Mutations in a nanobody against an IrrE N-terminal-like domain

The target is an IrrE N-terminal-like domain-containing protein from Anaerotruncus colihominis.

Target sequence: MNKALSLYRELHEAGVSCFSWTLGSEKAATIELKGAYALFVDFDNITSAAEEAAVIAHEYGHIATGTTHRVCSPYDLVERHEHRANKWAIEKLLPRDELYALYADGLTQPWEIAEHAALPEDFVRRAMAYYHDQDAARL

Starting nanobody, numbered sequentially along the chain: QVQLVESGGGLVQPGGSLRLSCAASRSISSFYEVGWYRQAPGKERESVASHYSKFDIDYADSVKGRFTISRDNAKNTVYLQMNSLKPEDTAVYYCTTFSLSTFEYSWGQGTQVTVSS

Folding the sequences together gives this model.
Amino acid sequence: MNKALSLYRELHEAGVSCFSWTLGSEKAATIELKGAYALFVDFDNITSAAEEAAVIAHEYGHIATGTTHRVCSPYDLVERHEHRANKWAIEKLLPRDELYALYADGLTQPWEIAEHAALPEDFVRRAMAYYHDQDAARL
Amino acid sequence: QVQLVESGGGLVQPGGSLRLSCAASRSISSFYEVGWYRQAPGKERESVASHYSKFDIDYADSVKGRFTISRDNAKNTVYLQMNSLKPEDTAVYYCTTFSLSTFEYSWGQGTQVTVSS
């Protein structure tokens, strides 16, 4: 079963409606509609199964963290909302313990981890940076 | 509701080939998944091949390298090319589609494949 389908199932069980939709240059969007969430996906703008999983996890992160409202605030608020969604997606798709187990197995380069985990390389780089920053703060 | 009609089943000797077809009553490009399941006598229905989204094709381990799923969106048709058939492949084969918006599968009536010497 692909990772994206597992996420769609979780969203469906949580009452989130999912639709295929044309979004121009965007890959996906989540809105609140009458007290429920809807997820819109533009499959023409998604180029791989790895990318699909990352995109859906990011949108799920907006739902999970309550950051789905439109940009109606200063730029730095929008960036904080995107950061929260990205953090959630990273922990969902590449948990800390799994990443560090891959390091212990000798997979230390982003492209090696991306191939192994079936995730986009740029997603893996963001995850590695995220956990590195957490480690620095702990010390 | 989509209607799915399978064809191409039949009796074949071990090592033979069959190509199953599934005609859909509406566009198959709108479904997240199209696929084939099978059910042998006395066994549970099992996934054989699935074509997820635009990217992923997944096969049961027992058919990898022998079976190939494909689709022709212009004809609204899904195919299963079955090569190197074995007696263990004897089953009723069902075409399926899955919709994200309803989160429901649709099924055909099935076509019998019998592999016997």
């Amino acid at each position: 079963m692909n990772k994206a389908l597992s996420l769609y199932r979780e969203l469906h069980e949580a009452g989130v409606s999912c639709f295929s939709w044309t979004l121009g240059s965007e890959k996906a969007a989540t809105i609140e509609l009458k007290g429920a969430y809807a997820l819109f996906v533009d499959f023409d703008n998604i180029t791989s199964a790895a990318e699909e999983a990352a995109v859906i996890a990011h949108e799920y992160g907006h739902i999970a963290t309550g950051t789905t409202h439109r940009v109606c605030s200063p730029y730095d608020l929008v960036e904080r909302h995107e950061h929260r969604a990205n953090k959630w997606a990273i922990e969902k798709l590449l948990p800390r313990d799994e990443l560090y187990a891959l390091y212990a197995d000798g997979l230390t380069q982003p492209w090696e981890i991306a191939e192994h985990a079936a995730l986009p390389e740029d997603f893996v780089r963001r995850a590695m940076a995220y956990y590195h920053d957490q480690d620095a703060a702990r010390l | 509701q989509v209607q799915l009609v399978e064809s191409g089943g039949g009796l074949v000797q071990p090592g033979g080939s069959l190509r199953l077809s599934c005609a859909a009553s509406r566009s198959i490009s709108s479904f997240y998944e199209v696929g084939w399941y099978r059910q042998a006598p006395g066994k549970e229905r099992e996934s054989v091949a699935s074509h997820y989204s635009k990217f992923d094709i997944d096969y049961a381990d027992s058919v990898k390298g022998r079976f190939t799923i494909s689709r022709d969106n212009a004809k609204n048709t899904v195919y299963l090319q079955m090569n190197s058939l074995k007696p263990e492949d004897t089953a009723v084969y069902y075409c399926t589609t899955f919709s994200l918006s309803t989160f429901e599968y649709s099924w055909g009536q099935g076509t019998q494949v019998t592999v016997s010497s």

All structures are computed, and each effect comes from comparing predicted interfaces rather than from measurement.

Trial 1. S101P changes a serine in the binder's CDR3 that rests against F19, on a strand of the target. With the proline in place, the target is predicted to be engaged about as well as by the parent, the best design so far. P101 keeps the F19 contact, while binder F98 picks up target L5 and binder L100 picks up target C18. The loop appears to tolerate a rigid residue here, but the added contacts bring no clear benefit, and the starting design remains the parent.

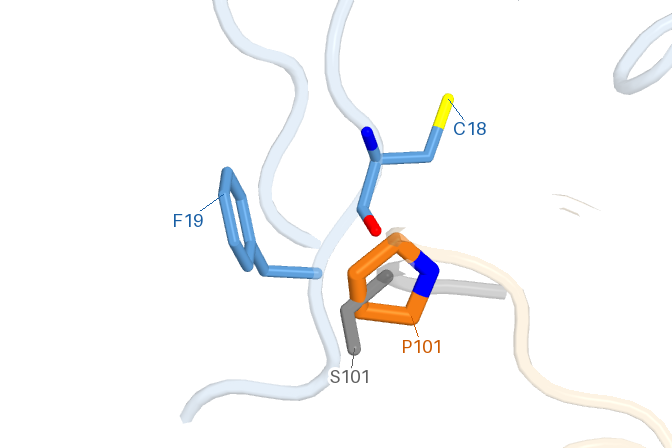
S101P beside target C18 and F19, with the old side chain in gray, the new one in orange and the target's residues in blue. The close-ups each come from a single predicted structure, whose polar contacts are dashed; the text counts only contacts that most of the models share.

Trial 2. F55Y+L100Y puts tyrosine at two hydrophobic positions of the binder. F55, in CDR2, lies along target I46, T47, S48 and A49, and L100, in CDR3, sits against target Y8 and F43. The pair is predicted to hurt binding severely and is dropped. The variant has no reliable bound structure, so its contacts cannot be read. Position 55 gains only a hydroxyl whereas position 100 gains a whole ring, which makes crowding at 100 plausible, though this trial cannot separate the two.

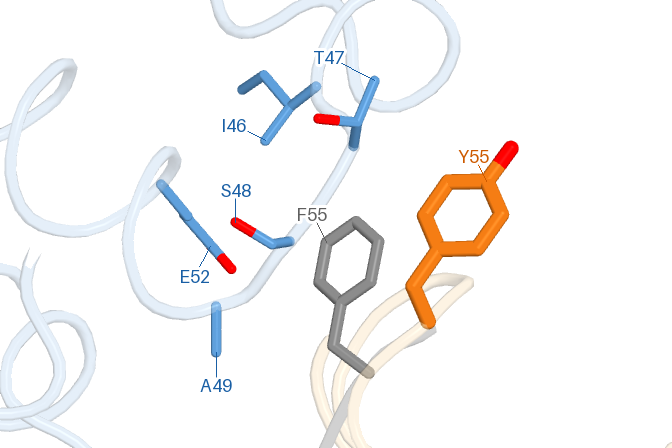
F55Y with target I46, T47, S48, A49 and E52.

Trial 3. Y32I+F103L replaces two aromatic binder residues with aliphatic ones. Y32, in CDR1, contacts target L5, Y8, F43 and E52 and hydrogen-bonds to E52. F103, in CDR3, lies on the target helix bearing Y8, R9 and H12. Predicted binding after these mutations is worse than that of the parent, which is kept. The model cannot place the variant with confidence. Both new side chains are hydrophobic, so the missing features may be the reach and flat faces of the rings, or the hydroxyl of Y32.

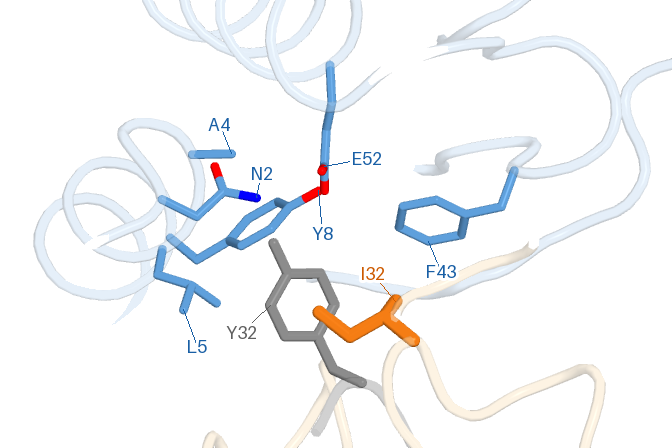
Y32I with target N2, A4, L5, Y8, F43 and E52.

Trial 4. F55Y+D58E alters two residues in the binder's CDR2: F55, which covers target I46 through A49, and D58, which has no lasting contact with the target. In this variant the modelled association is stronger, and it becomes the parent. Y55 preserves the packing and adds a hydrogen bond to target E52. E58 still makes no persistent contact, and binder D56 gains a hydrogen bond to target N2. A hydroxyl reaching a carboxylate is an attractive explanation, although D58E may contribute indirectly. The result also points to L100Y as the likelier problem in trial 2.

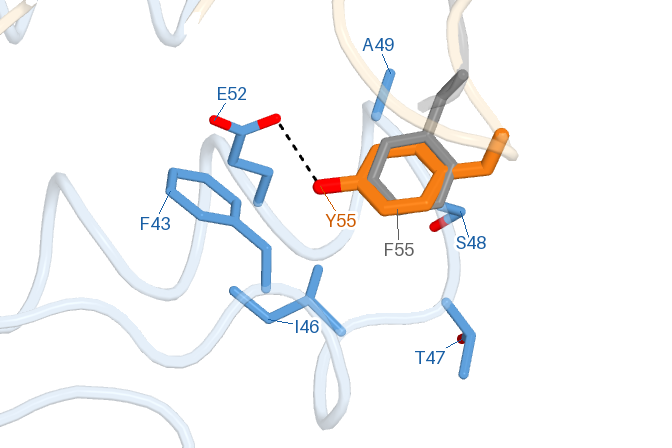
F55Y with target F43, I46, T47, S48, A49 and E52.

Trial 5. Y55F+F103N removes the hydroxyl that binder Y55 offers to target E52 and puts a small amide in place of the ring covering target Y8, R9 and H12. The combination is a predicted loss for binding and is set aside. F55 packs broadly, from target F43 to E52, but cannot make the hydrogen bond, and N103 reaches only H12. Binder Y52 gains contact with target N2, and binder K54 gains a hydrogen bond to the F43 backbone and a salt bridge with D44. These apparently fail to compensate for the losses at 55 and 103.

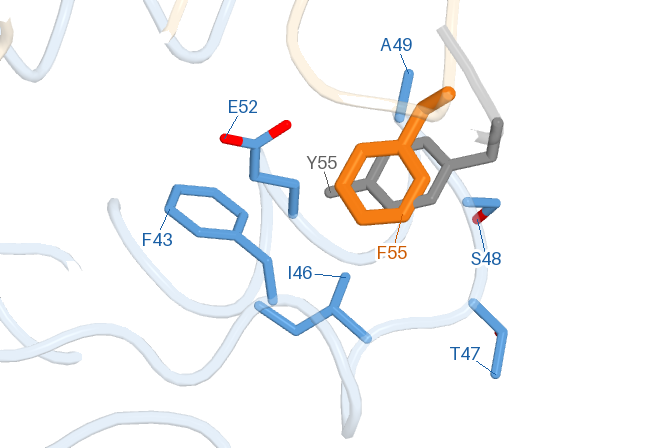
Y55F with target F43, I46, T47, S48, A49 and E52.

Trial 6. Y52F takes the hydroxyl from a binder CDR2 tyrosine that only grazes target N2 and L5. The mutation seems not to matter for predicted binding, and the parent stands. F52 brushes N2 alone, and binder D56 loses its hydrogen bond to N2. Neither that bond nor the hydroxyl at 52 appears important in this setting.

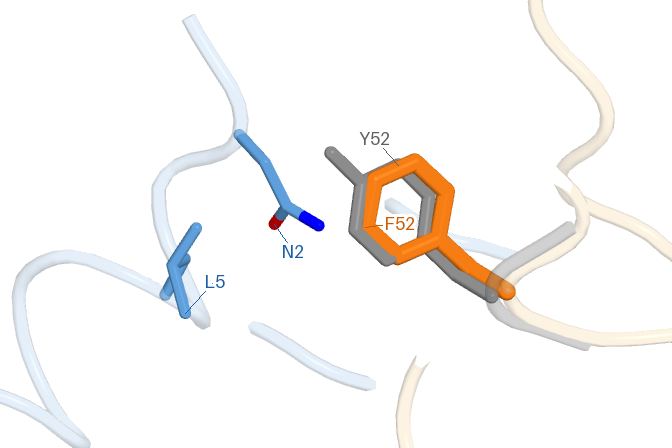
Y52F with target N2 and L5.

Trial 7. F98L shrinks a binder CDR3 residue that has only glancing contact with target L5. With leucine in place, the target is predicted to be engaged better, and the mutation is carried forward. L98 touches L5 just as lightly, and the hydrogen bond from binder D56 to target N2 disappears. The contacts do not explain the gain. A smaller side chain might let CDR3 settle more comfortably, but that is conjecture.

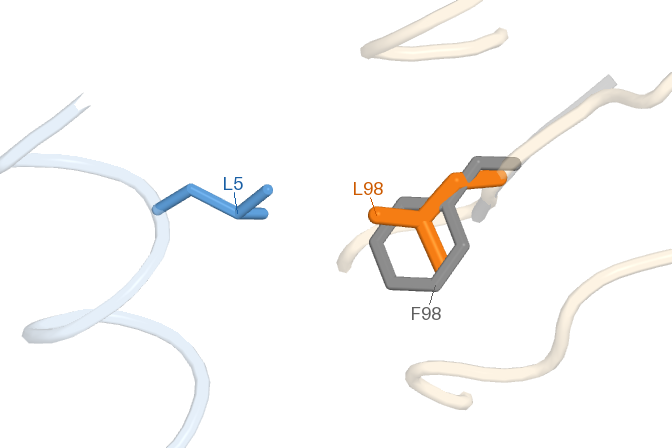
F98L next to target L5.

Trial 8. Y55N+F103W makes one binder ring a small amide and enlarges another. Y55 packs along target I46 through A49 and bonds to E52, while F103 now spans target L5, Y8, R9 and H12. The pair is expected to hurt binding and is not retained. W103 touches the same residues as phenylalanine, and binder Y52 gains packing on L5, but N55 has no stable hold on the target. Asparagine is probably too short to cover that surface or reach E52, though a cost from tryptophan cannot be excluded.

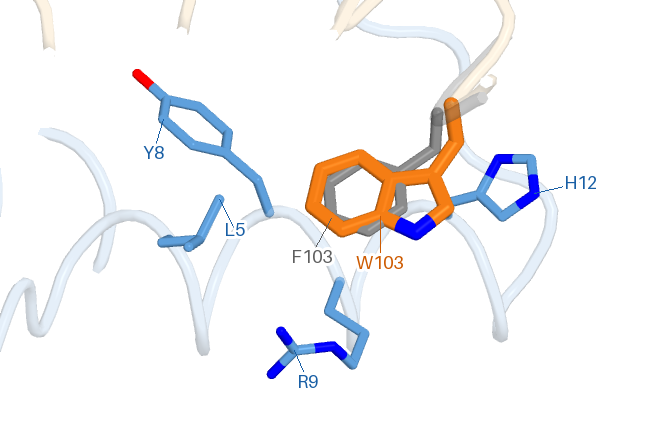
F103W with target L5, Y8, R9 and H12.

Trial 9. Y52F+S101P combines the mutations of trials 6 and 1. In the present parent, binder Y52 contacts target N2, and binder S101 rests on target F19 and shares a backbone-to-backbone hydrogen bond with C18. Computed binding after the two mutations is better than that of the parent, and both are adopted. F52 packs on L5 as well as N2, while P101 keeps F19 but gives up the C18 bond. Added nonpolar contact and a stiffer CDR3 may outweigh that loss. Each mutation was neutral alone in an earlier parent, so the benefit may depend on their pairing or on the changes accumulated since.

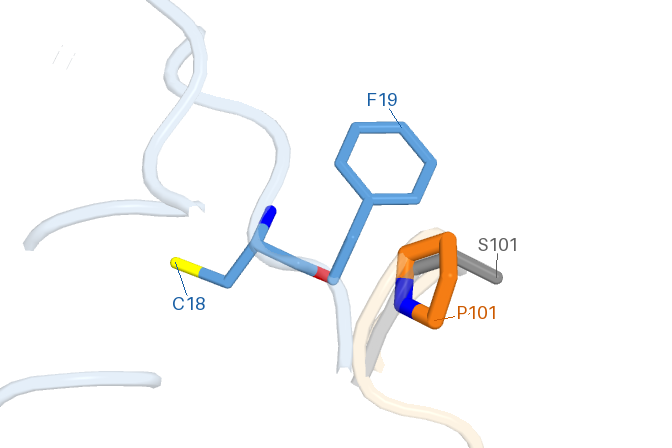
S101P with target C18 and F19.

Trial 10. S53K+D56N makes the binder's CDR2 more positive. S53 has no regular partner on the target, and D56 touches target A49 with its negative charge close to that of target E52. The variant's predicted hold on the target is stronger, and it becomes the parent. K53 reaches target F43, and N56 keeps the A49 contact without the charge. Binder E58 now packs on target N2 and hydrogen-bonds to its backbone. Relief of repulsion and the packing of lysine's long chain are both reasonable explanations, and their shares are unknown.

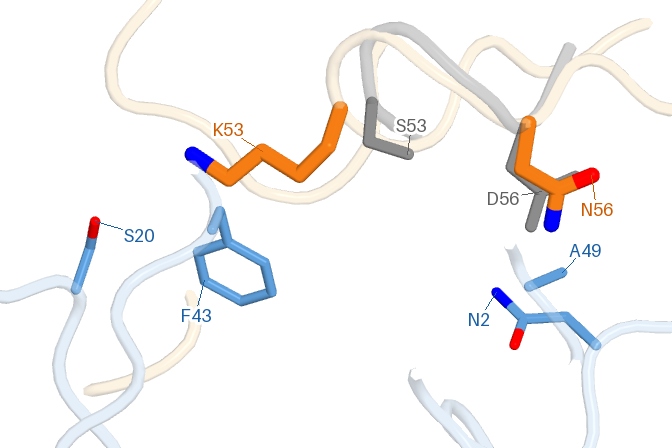
D56N and S53K with target N2, S20, F43 and A49.

Trial 11. F52T+F103Y changes two binder phenylalanines, F52 against target N2 and L5, and F103 against target L5, Y8, R9 and H12. Together the mutations amount to a modelled loss for binding, so the parent is unchanged. T52 only skims target N2 and E52, and binder E58 stops packing on N2. Y103 retains the full set of neighbors. The visible damage lies around position 52, suggesting that a ring is useful there, but the hydroxyl at 103 is not tested separately.

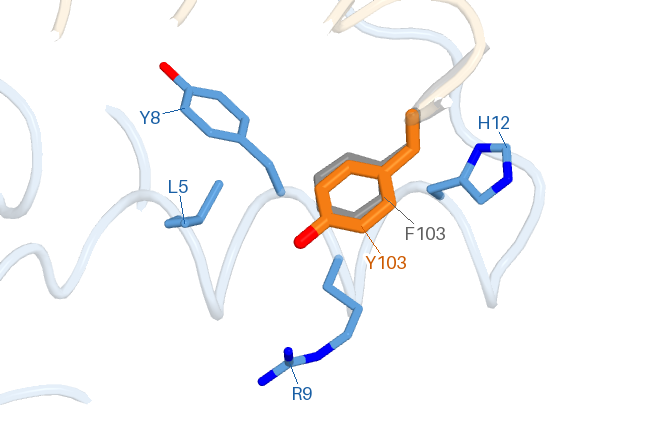
F103Y with target L5, Y8, R9 and H12.

Trial 12. L100V shortens by one carbon the binder side chain that sits among target Y8, C18 and F43. The mutation is predicted to hurt binding badly and is discarded. V100 still meets Y8 and C18 but falls short of F43, and binder P101 loses target F19. Because this is a single mutation, the effect belongs to position 100. Valine is shorter and branches nearer the backbone, so it probably both underfills the site and disturbs the adjoining loop.

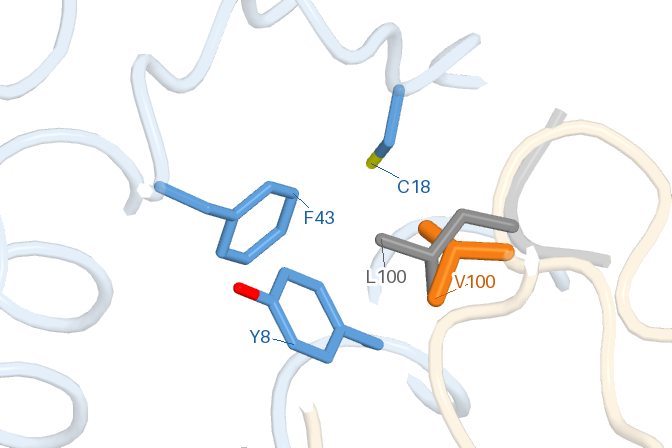
L100V with target Y8, C18 and F43.

Trial 13. Y32N+Y55V replaces both binder tyrosines that hydrogen-bond to target E52. Y32 also bonds to target N2 and packs on L5, Y8 and F43, while Y55 covers I46 through A49. With these mutations, the target is predicted to be engaged far worse than by the parent, which stays. No dependable complex emerges. The likely cause is the loss of two broad packing surfaces together with the hydroxyls that meet E52.

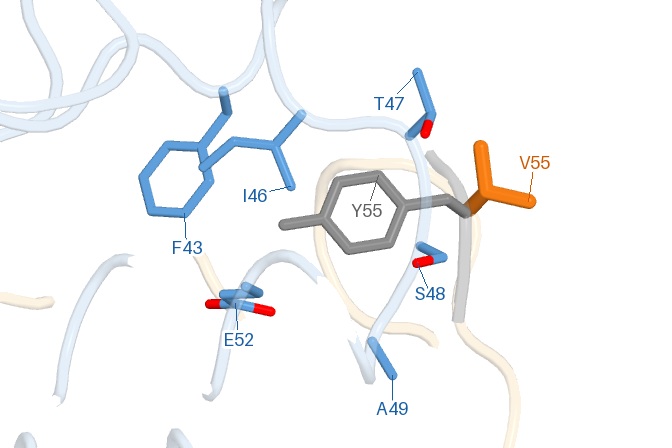
Y55V laid onto the parent's pose, with target F43, I46, T47, S48, A49 and E52.

Trial 14. Y55Q+F103E substitutes flexible polar side chains for binder Y55, on target I46 through A49 and E52, and binder F103, on target L5, Y8, R9 and H12. The pair is expected to damage binding heavily and is left behind. The bound arrangement is again too uncertain to interpret. In principle glutamine could bond to E52 and glutamate could pair with R9, but such possibilities seem a poor exchange for aromatic packing.

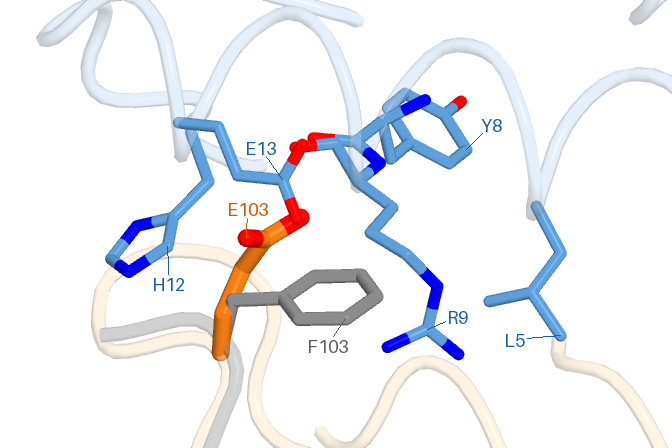
F103E laid onto the parent's pose, with target L5, Y8, R9, H12 and E13.

Trial 15. Y32E+L100F puts an acid in place of binder Y32, which bonds to target N2 and E52 and packs on L5, Y8 and F43. It also puts a ring in place of binder L100, between target Y8, C18 and F43. Predicted binding is far worse than that of the parent, and neither mutation is kept. The model finds no convincing placement. E32 would bring a negative charge toward E52, and F100 may be too bulky. Either could be responsible, although the results with tyrosine, valine and phenylalanine at 100 are all consistent with a site fitted to leucine.

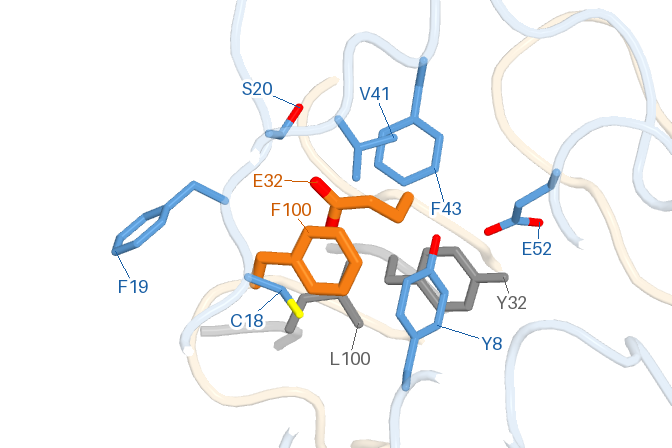
L100F and Y32E with target Y8, C18, F19, S20, V41, F43 and E52.

Trial 16. K53N+L98I changes binder K53, which lies on target F43, and binder L98, which lightly touches target L5. In this variant the computed association is much weaker, and the parent is retained. N53 keeps F43 and adds a hydrogen bond to target E52, and I98 packs on L5. Binder L100, T102 and F103 gain target F19, H12 and C18, respectively, while binder F52, N56 and E58 lose L5, A49 and M1. The pattern suggests a shift toward CDR3 at the expense of CDR2, though it does not reveal which mutation drives it or why the cost is so large.

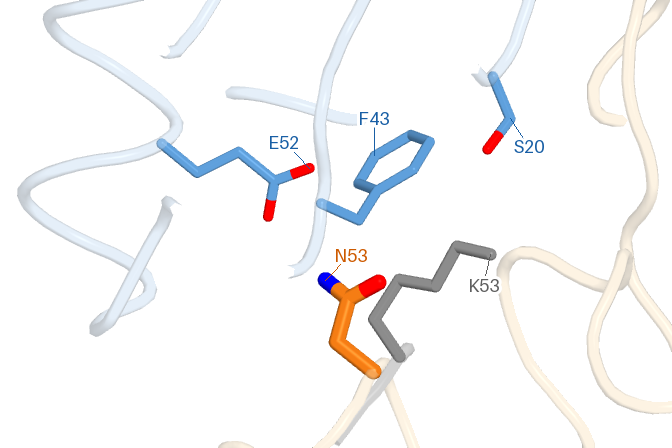
K53N with target S20, F43 and E52.

Trial 17. N56Y+F103T enlarges binder N56, which touches target A49, and shrinks binder F103, which spans target L5, Y8, R9 and H12. The result is a large predicted loss for binding, and the variant is dropped. Y56 reaches target N2 as well as A49, but T103 no longer meets H12. Binder L98 gains packing on L5, and binder P101 gains contact with target S17 and a backbone hydrogen bond to H12. Meanwhile binder F52 loses L5, and binder E58 loses both target M1 and its bond to the N2 backbone. The tyrosine may displace its CDR2 neighbors while threonine leaves the helix poorly covered.

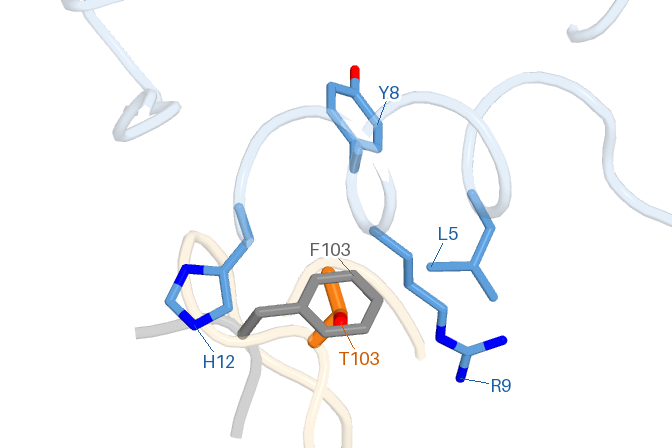
F103T with target L5, Y8, R9 and H12.

The best design overall is the one made in trial 10, carrying Y52F+S53K+F55Y+D56N+D58E+F98L+S101P. It is predicted to bind far better than the starting nanobody, and its interface is modelled with confidence.

Final sequence: QVQLVESGGGLVQPGGSLRLSCAASRSISSFYEVGWYRQAPGKERESVASHFKKYNIEYADSVKGRFTISRDNAKNTVYLQMNSLKPEDTAVYYCTTLSLPTFEYSWGQGTQVTVSS

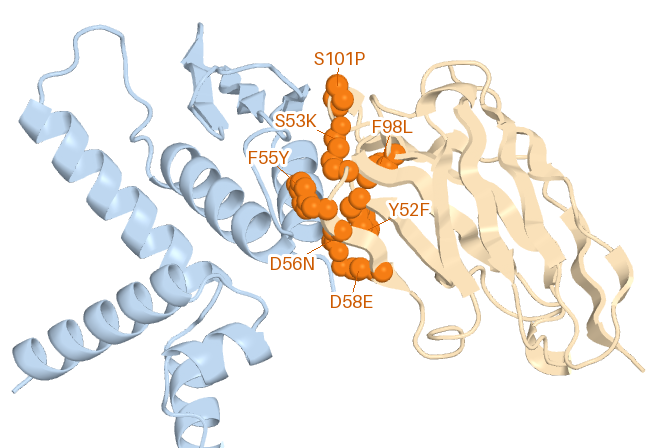
The whole final complex, with the target in pale blue, the binder in pale orange and the side chains that differ from the start as orange spheres.

Against this target, the predictions favor a binder that covers the surface around L5, Y8 and F43 with well-fitted nonpolar groups and offers hydrogen-bond donors to E52. Tyrosines at binder positions 32 and 55 supply those donors, with Y32 also packing on the central surface and Y55 covering target I46 through A49. Leucine is preferred at 100, where it bridges target Y8, C18 and F43, and phenylalanine at 103, along the helix from L5 to H12. The evidence is most direct for position 100, since 32, 55 and 103 change only in paired mutations.

Around this core, the predictions favor leucine over phenylalanine at binder position 98, phenylalanine at 52 together with proline at 101, and lysine at 53 together with a neutral asparagine at 56. In the final model, binder K54 forms a salt bridge with target D44, and binder E58 meets target M1 and N2. The changes to avoid are small or aliphatic replacements for the interface rings, a shorter or bulkier residue at 100, and negative charge near target E52. New contacts alone are a poor guide, since several variants that gain them while losing established ones are predicted to bind worse.